Fitting an antibody to phosphoribosyl-ATP pyrophosphatase

How does an antibody grip a surface where greasy side chains, exposed backbone and charged groups lie side by side? This mostly helical site on phosphoribosyl-ATP pyrophosphatase from Leifsonia xyli subsp. xyli poses that problem: covering hydrophobic surface pays, but polar groups that lose their water need new partners.

The target sequence is: MKTFDDLFAELSEKAATRPEGSGTVRELDAGVHSIGKKIVEEAAEVWMAAEHESDEAFAEEASQLIYHLQVMMLAKGLTLADVYRHL

The starting antibody Fv is: VH: EVQLVESGAEVKKPGSSVKVSCKASGGSFSYYPYSWVRQAPGQGLEWMGRIRPSDGDTRYAQKFQGRVTITADESTSTAYMELSSLRSEDTAVYYCAREVVYSYLRAFAYWGQGTTVTVSS VL: QSALTQPASVSGSLGQSVTISCTGTSSDFGDYLYASWYQQHPGKAPNLMIYDTNRASGVSNRFSGSKSGNTASLTISGLQAEDEADYYCSSNPGPNTSVFGGGTKLTVL

In silico complex, binder last:
């Protein structure tokens, strides 16, 4: 089962090695403004899933929000420690 | 493969300024922070500051605040460090380094070859 | 004066092991230190050896990193003459700042 930490390690590797065809690399290269739009879109879908869809649909949307949040962390050069110290 | 190539050695007089360049090749330039680290003869490594080229965000070590300016030019993939009001104790090798973001820390995975700056009268 | 404290020097005989420590202040790092380790031979740029407890690409498994609380450690086993160098730890006290320890000169006897 992939955890938040496992995903970040995977995305960090993709950012560093830049594999051909990577959606993560394309999103990183698109920049903070583009990533920010994705975050807002997924946050809205999480909210709508919570109100109107199944628990499984909510979990899927939540996982996608986590993904885009981590892409933004990488675009800003932030680590898990930088975020977790505020939890 | 990321490579960092710095500008050549400089000899400067006290009170002047020096600007060292660091050209990056391989990999993306804009999203990775670039740091400047100096080393005086016989001394340890001293972090001076860094820039994130994508938004120009800079941070300087307190010791250098007010004398150091770090900039980046995305079009040439080059970071710059300018140190003003030079003194003899600024004689050192100046390295650029690129950070890689790992899960719990950033580390300096790539280093330039170093630029010797000598400050003498 | 660094937020990271290293011993000034360590020594060991060929084939033995040495450990170099790096301790962070609680004010800068709280209860946990995440450190990176660099090897520097005379006249050369530093080279990343360890990030946290992982070896950088191409680094011999004779080098290992460990940590306990605010102290990180670099252990070099099977000492060879080429291991004689200066060793630095580094860490990130904040999201956009870095600091180096004072460095440790390793002498191989």
């Amino acid at each position: 089962m992939k955890t938040f930490d496992d995903l970040f390690a995977e995305l960090s590797e993709k950012a560093a090695t830049r594999p051909e065809g990577s959606g993560t690399v394309r999103e990183l290269d698109a920049g903070v403004h583009s990533i920010g739009k994705k975050i807002v879109e997924e946050a809205a879908e999480v909210w709508m899933a919570a109100e109107h869809e199944s628990d499984e649909a909510f979990a899927e949307e939540a996982s996608q929000l986590i993904y885009h949040l981590q892409v933004m962390m990488l675009a800003k050069g932030l680590t898990l420690a930088d975020v977790y110290r505020h939890l | 493969e990321v490579q960092l190539v710095e500008s050549g050695a400089e000899v400067k007089k006290p009170g002047s300024s020096v600007k060292v360049s660091c050209k990056a090749s391989g990999g993306s330039f804009s999203y990775y922070p670039y740091s400047w680290v100096r080393q005086a003869p016989g001394q340890g490594l001293e972090w001076m500051g860094r820039i994130r080229p994508s938004d120009g965000d800079t941070r300087y070590a307190q010791k250098f605040q007010g004398r150091v300016t770090i900039t980046a030019d995305e079009s040439t993939s080059t970071a710059y460090m300018e140190l003003s009001s030079l003194r003899s104790e600024d004689t050192a090798v100046y390295y650029c380094a690129r950070e890689v973001v790992y899960s719990y820390l950033r580390a300096f995975a790539y280093w330039g070859q170093g630029t010797t700056v000598t400050v003498s009268s | 004066q660094s937020a990271l404290t290293q011993p000034a020097s360590v020594s060991g005989s060929l084939g033995q092991s040495v450990t170099i420590s790096c301790t962070g202040t609680s004010s800068d790092f709280g209860d946990y230190l995440y450190a990176s380790w660099y090897q520097q031979h005379p006249g050369k740029a530093p080279n990343l050896m360890i990030y946290d407890t992982n070896r950088a690409s191409g680094v011999s498994n004779r080098f290992s990193g460990s940590k306990s609380g605010n102290t990180a450690s670099l252990t070099i086993s099977g000492l060879q003459a080429e291991d004689e160098a200066d060793y630095y730890c580094s860490s990130n006290p904040g999201p956009n700042t870095s600091v180096f320890g004072g460095g440790t000169k390793l002498t191989v006897l």

Both the structures and the changes in binding come from a computational model, and neither is measured. Numbering is sequential along each chain. Antibody residues carry VH or VL, and all others belong to the target.

At the start, the third heavy-chain loop, CDR-H3, rests VH Val101 against target Phe8, Leu74, Gly77 and Thr79, and VH Tyr104 against Leu80, Ala81 and Tyr84. Salt bridges join VH Arg106 to target Asp82 and VH Asp55 to target Lys76. Each step modifies the best design so far, called the reference, and only improvements are carried forward.

Step 1 combines VH Tyr102Thr and VH Leu105Gly in CDR-H3, giving a much poorer predicted binder. Both original residues only graze target Thr79, and the variant cannot be placed reliably. Lost bulk and glycine's flexibility may unsettle the loop.

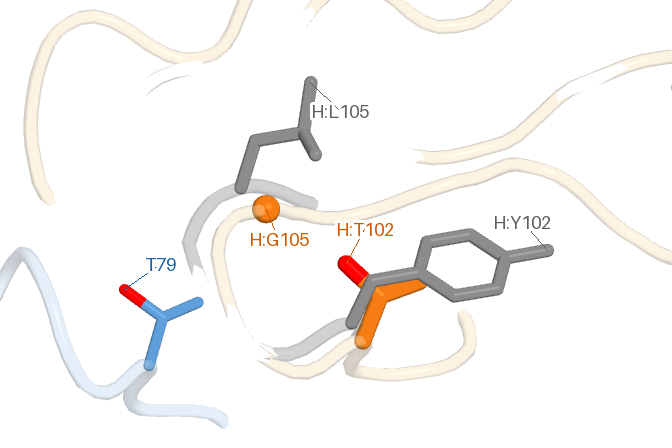
VH Tyr102Thr and VH Leu105Gly near Thr79, with old side chains gray, new ones orange and target residues blue. Here and below, any dashes link polar atoms that lie close in one sampled model; a bond that most other predictions lack is treated as absent in the text.

Step 2 makes VH Tyr104Phe, VH Arg106Tyr and, in CDR-L3, VL Gly94Asp, which are predicted to weaken binding greatly. No dependable structure emerges. Chemically, the swaps remove the hydroxyl that bonds to target Asp5 and the charge that pairs with Asp82, while adding an acid near Asp82.

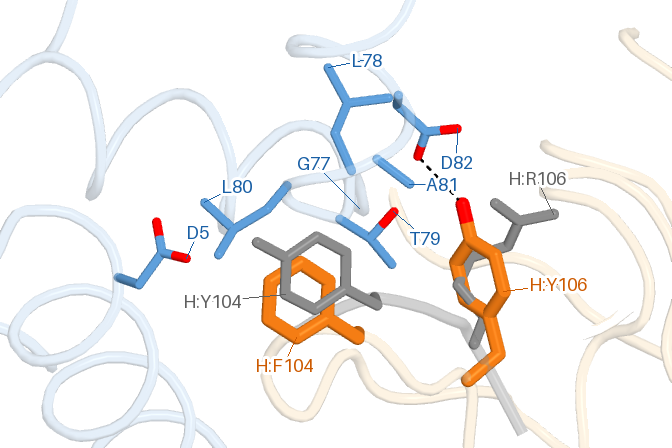
VH Tyr104Phe and VH Arg106Tyr with target Asp5 and Gly77 through Asp82.

In step 3, VH Pro33Met, VH Tyr102Leu and VH Tyr110Glu yield a better predicted binder. The methionine, in CDR-H1, reaches target Gly77, where proline had no lasting contact. The leucine skims Ser12 and Glu13, and the glutamate has no steady partner. Nearby, VH Val100 gains packing with target Ala16, VH Val101 with Leu78, and the VH Ser103 backbone bonds to Ser12. The loops seem to seat more closely, though no single swap can take credit. All three enter the reference.

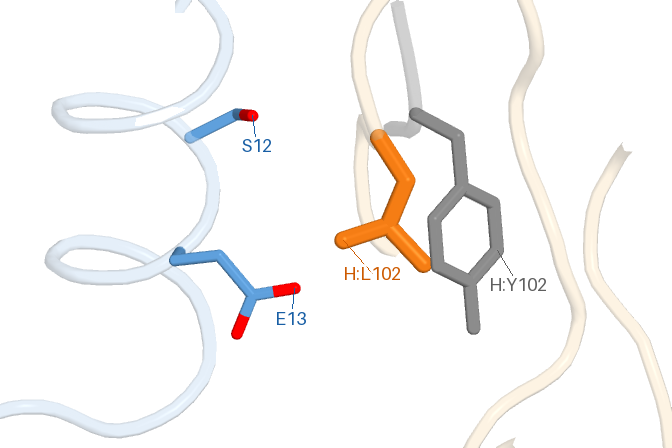
VH Tyr102Leu beside target Ser12 and Glu13.

Step 4, with VH Ser28Gln, VH Val101Thr and VH Tyr104His, is predicted to be strongly deleterious. The model finds no convincing arrangement. Threonine plausibly brings an unwelcome hydroxyl among target Phe8, Leu74 and Leu78, while histidine offers less reach and surface than tyrosine.

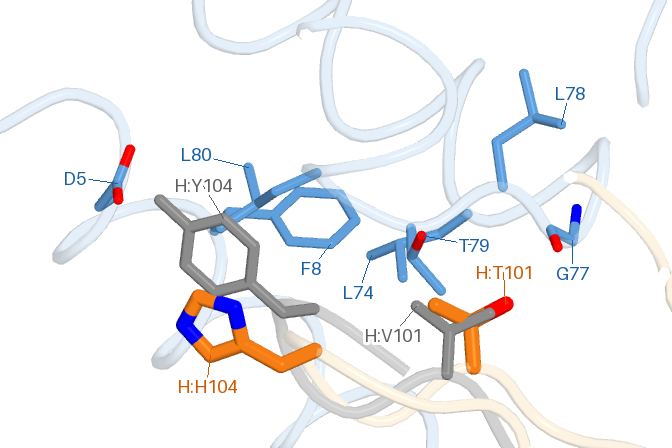
VH Val101Thr and VH Tyr104His with target Asp5, Phe8, Leu74 and Gly77 through Leu80.

Step 5 tries VH Ser103Met alone, and the design is predicted to bind more weakly. Methionine keeps the backbone bond to target Leu80 and adds packing with Asp5, Ala9 and Leu80. However, the bond to Ser12 goes, and VH Tyr104 loses its packing with Asp5 and Tyr84. The longer side chain may crowd its neighbor.

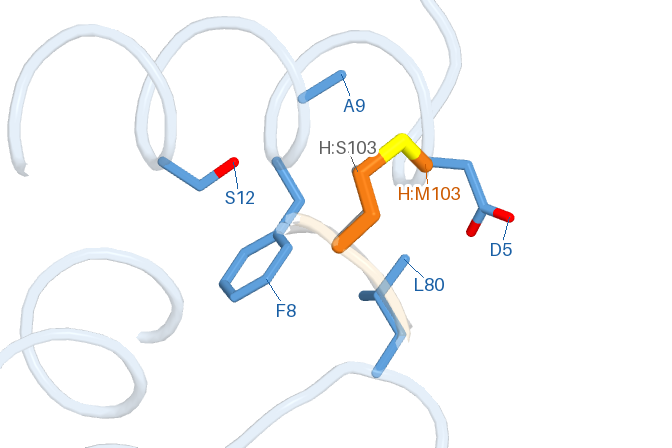
VH Ser103Met among target Asp5, Phe8, Ala9, Ser12 and Leu80.

With VH Ser28Ile, VH Ser103Lys and VH Arg106Thr, the step 6 design is expected to be a much weaker binder. Its placement is uncertain, but threonine cannot keep the salt bridge to target Asp82, and lysine again puts a long side chain where serine fitted.

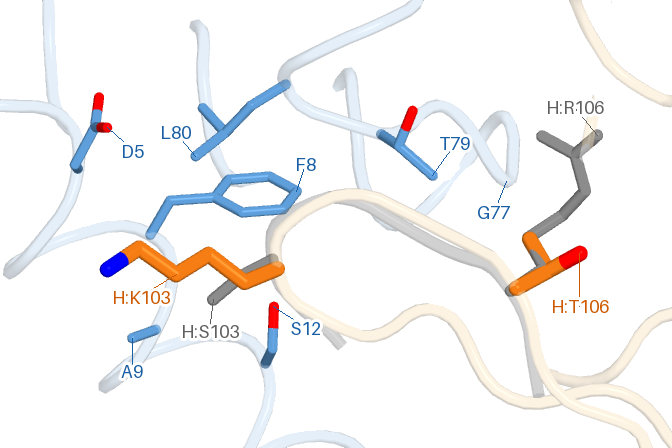
VH Ser103Lys and VH Arg106Thr with target residues including Asp5, Ser12, Thr79 and Leu80.

Step 7, VH Ser30Asn in CDR-H1, is predicted to be neutral. Neither residue holds onto the target. VH Ser28 gains contact with target Asp29, while VH Tyr31 trades Leu28 and Asp29 for Val32, changes that may cancel. The reference keeps serine.

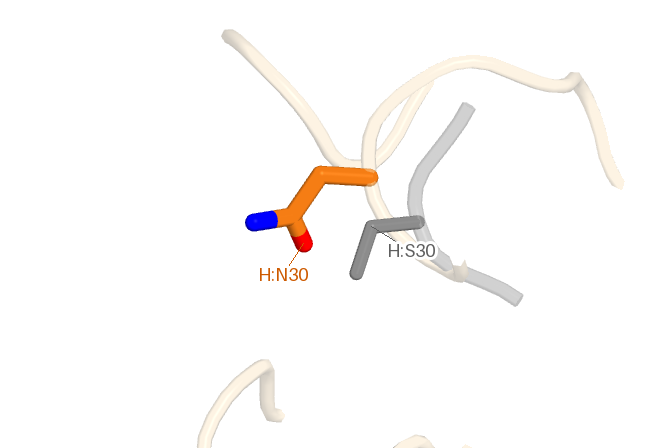
VH Ser30Asn, with no target residue close enough to draw.

Step 8 pairs VH Tyr104Phe with VH Arg106Asn and is predicted to weaken binding. Phenylalanine still lies against target Leu80, Ala81 and Tyr84 but gives up Asp5, and asparagine loses the salt bridge to Asp82. Ring packing apparently cannot make up for leaving these acids unpartnered.

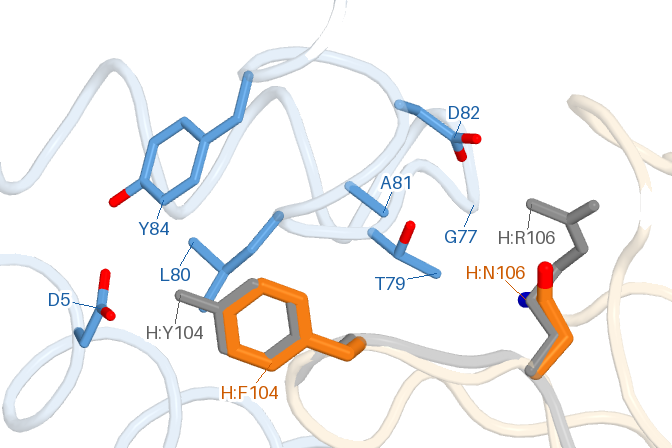
VH Tyr104Phe and VH Arg106Asn with target residues including Asp5, Leu80, Asp82 and Tyr84.

Step 9 pairs VH Tyr32Asn with VL Pro95Ser and is predicted to strengthen binding. The CDR-H1 tyrosine's hydrogen bonds to target Arg18 and the Ala15 backbone disappear. In CDR-L3, proline's packing with Asp82 gives way to a light touch on Asp82 and Arg85. These losses do not explain the gain. Both swaps join the reference.

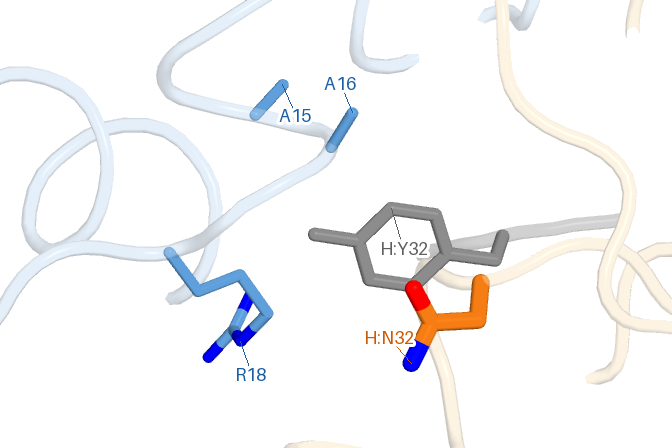
VH Tyr32Asn near target Ala15, Ala16 and Arg18.

VH Val101Ile, VH Leu102Thr and VH Leu105Gly make the step 10 design a far poorer predicted binder. Of valine's broad contact with target Phe8, Leu74 and Gly77 through Thr79, isoleucine keeps only Gly77. The antibody shifts, gaining contacts with Arg18 while VH Met33 leaves Gly77 and VH Arg52 loses its bond to Lys76. Extra bulk in a snug spot, a looser loop, or both could be responsible.

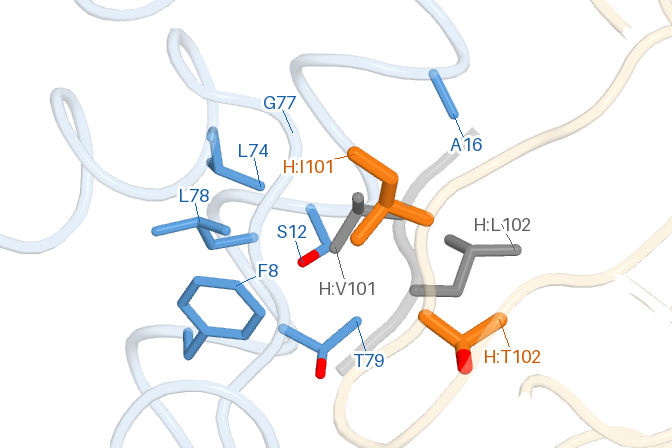
VH Val101Ile and VH Leu102Thr with target residues including Phe8, Ser12, Leu74 and Gly77.

Step 11 brings VH Leu102Thr, VH Arg106Glu and VL Gly94Trp, and the result is predicted to bind far more weakly. There is no reliable complex to inspect. The arginine bonds to the target's Gly77 backbone, lies along Thr79 and pairs with Asp82, which glutamate would probably repel.

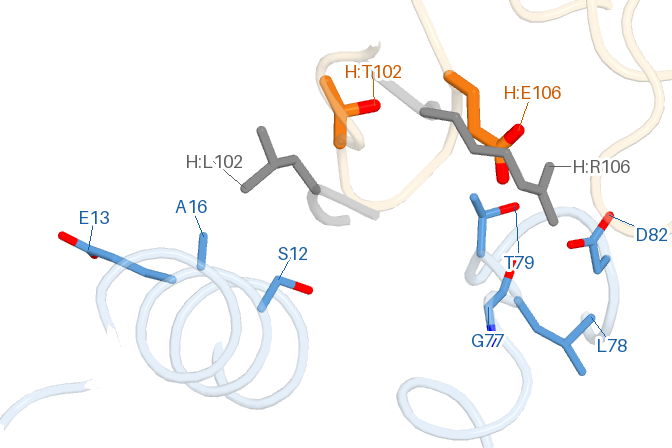
VH Arg106Glu and VH Leu102Thr with target residues including Ser12, Gly77, Thr79 and Asp82.

Step 12 repeats VH Ser30Asn on the current reference, where it is predicted to be deleterious. Asparagine just brushes target Ala75, while VH Arg98 loses its bond to the Ala16 backbone and VH Val100 its packing there. The same swap can evidently behave differently once its surroundings change.

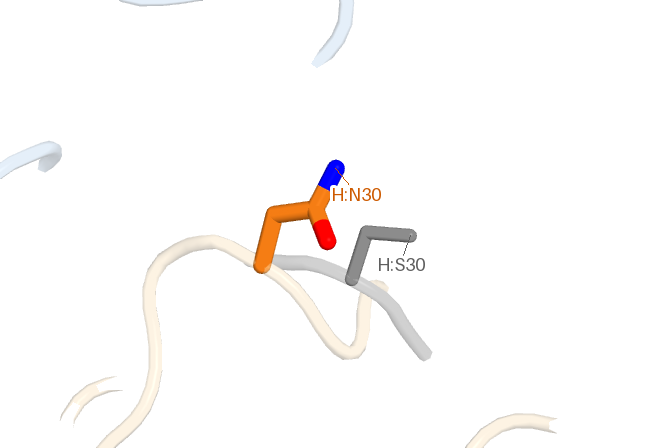
VH Ser30Asn, with no target residue within drawing range.

In step 13, VH Ser28Thr in CDR-H1 gives a poorer predicted binder. Threonine keeps serine's packing with target Asp29 and adds hydrogen bonds to Arg18 and Asp29, and further bonds appear elsewhere. The contacts do not account for the result, though exposed hydrogen bonds often gain little over bonds to water.

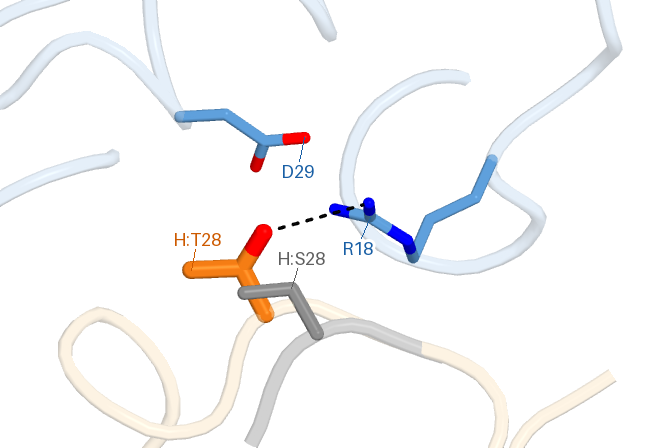
VH Ser28Thr beside target Arg18 and Asp29.

Step 14 combines VH Met33Ala, VH Pro53Ala and VH Leu102Tyr, which together are predicted to weaken binding. Trimming methionine removes its contact with target Gly77, and VH position 53 stays off the interface. Tyrosine gains packing with Ala16, but hydrogen bonds from CDR-H3 to Ser12, Ala16 and Gly77 vanish, suggesting a less well seated loop.

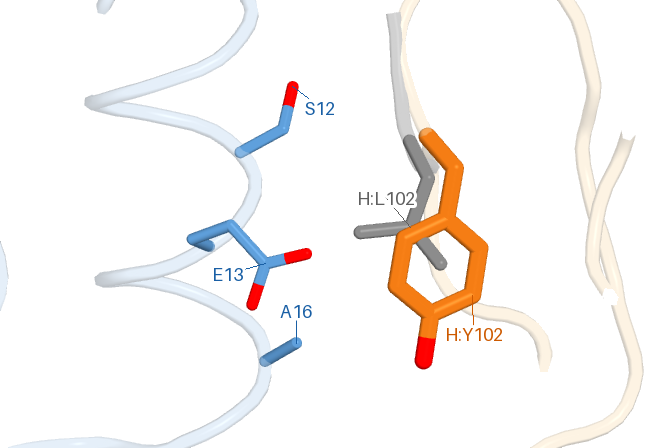
VH Leu102Tyr near target Ser12, Glu13 and Ala16.

VH Gly27Arg and VH Tyr104Ser, in step 15, are predicted to be highly deleterious. The new CDR-H1 arginine presses against target Arg18, bringing like charges together. Serine loses tyrosine's bond to Asp5 and its broad packing, only skimming Thr79 and Leu80. Either change could be costly.

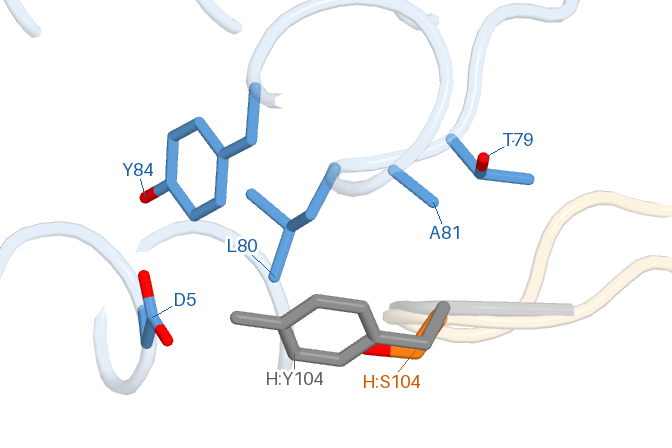
VH Tyr104Ser with target Asp5, Thr79, Leu80, Ala81 and Tyr84.

Step 16 introduces VH Ser28His and VH Tyr31Trp, and the design is expected to be a weaker binder. Histidine adds hydrogen bonds to target Arg18 and Asp29, and tryptophan settles against Leu28 and Asp29, which tyrosine only grazed. The added contact in CDR-H1 leaves the decline unexplained.

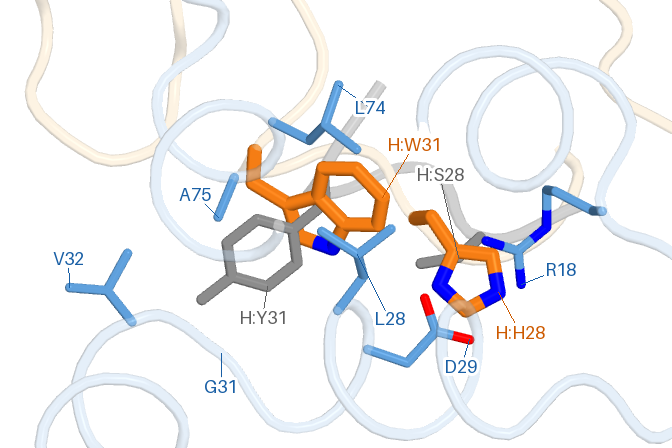
VH Tyr31Trp and VH Ser28His with target residues including Arg18, Leu28 and Asp29.

Step 17, VH Tyr31Ser with VH Tyr104Lys, produces a poorer predicted binder. Serine gains packing with target Leu28 and Asp29 and a bond to Asp29. Lysine retains only Leu80 from tyrosine's contacts and forms no salt bridge with Asp5. Losing the ring probably outweighs the gains.

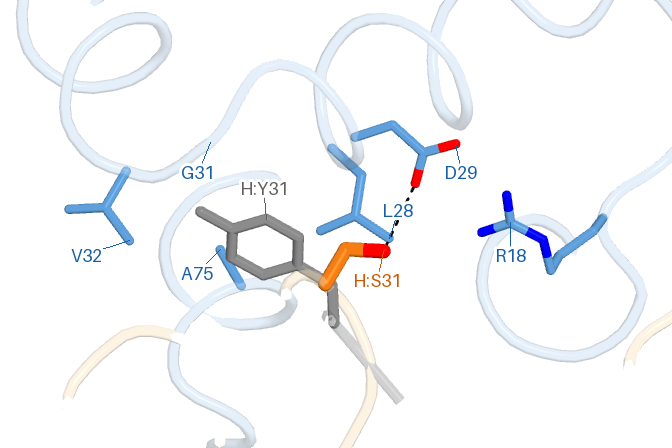
VH Tyr31Ser with target residues including Arg18, Leu28 and Asp29.

Step 18 makes VH Pro53Ala alone, and the design is predicted to bind slightly more tightly. Neither residue at this CDR-H2 position has a steady target contact, so any benefit is presumably indirect, perhaps a more relaxed backbone beside VH Arg52. The swap, part of a losing combination in step 14, enters the reference.

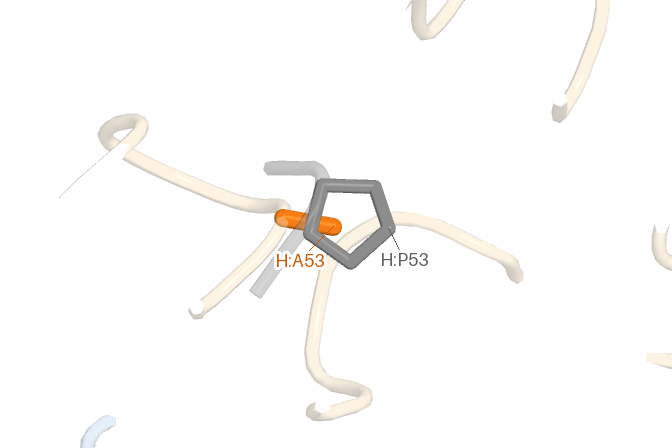
VH Pro53Ala, with no target residue near enough to show.

In step 19, VH Tyr104Thr and VL Tyr51His are predicted to weaken binding sharply. Threonine loses the bond to target Asp5 and only brushes Thr79, Leu80 and Ala81. Histidine, in the VL framework, drops tyrosine's hydrogen bond to Glu13. Both replacements may be too short for their jobs.

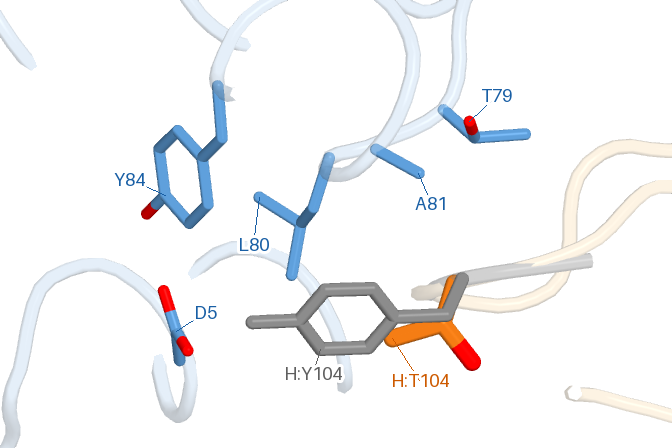
VH Tyr104Thr with target Asp5, Thr79, Leu80, Ala81 and Tyr84.

The best design is the reference from step 18, carrying VH Tyr32Asn, VH Pro33Met, VH Pro53Ala, VH Tyr102Leu, VH Tyr110Glu and VL Pro95Ser. It is a far better predicted binder than the start, and its interface is modelled with moderate confidence.

Its sequence is: VH: EVQLVESGAEVKKPGSSVKVSCKASGGSFSYNMYSWVRQAPGQGLEWMGRIRASDGDTRYAQKFQGRVTITADESTSTAYMELSSLRSEDTAVYYCAREVVLSYLRAFAEWGQGTTVTVSS VL: QSALTQPASVSGSLGQSVTISCTGTSSDFGDYLYASWYQQHPGKAPNLMIYDTNRASGVSNRFSGSKSGNTASLTISGLQAEDEADYYCSSNPGSNTSVFGGGTKLTVL

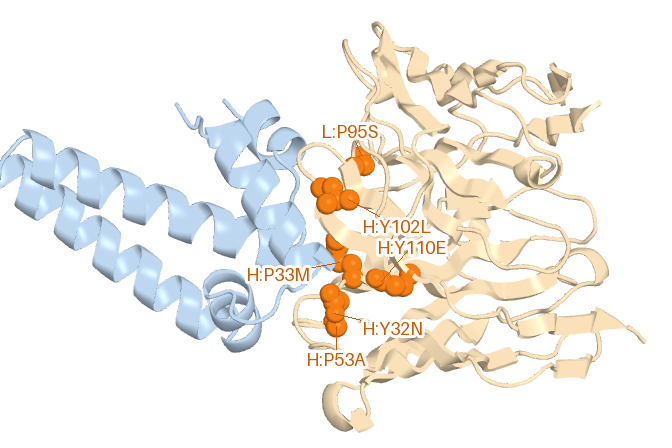
The final complex, with the target pale blue, the antibody pale orange and side chains that differ from the start as orange spheres.

The predictions favor an interface carried by CDR-H3. It has a compact hydrophobic side chain, VH Val101, against target Phe8, Leu74 and Leu78, and a small one, VH Ser103, where the backbone bonds to Ser12 and Leu80. VH Tyr104 supplies a ring for Leu80, Ala81 and Tyr84 and a hydroxyl for Asp5, while VH Arg106 offers a long, positive side chain to Asp82. Every step that changes one of these fares worse, although only VH Ser103 is changed in isolation.

Around that core, VH Arg52 and VH Asp55 hold target Lys76, VH Arg98 and VH Val100 meet Ala16, VH Tyr31 reaches Ala15 and Arg18, and VL Tyr51 bonds to Glu13. VH Met33 and VH Leu102 are favored as part of a group, VH Asn32 and VL Ser95 as a pair, and VH Ala53 slightly on its own.

The predictions argue against crowding the core, stripping partners from the target's acids or bringing like charges together. Threonine at VH 102 and glycine at VH 105 appear only in strongly disfavored combinations. Extra contacts from VH 28 or VH 31 to target Asp29 bring no predicted gain in these steps, so keeping CDR-H3 seated appears to matter more.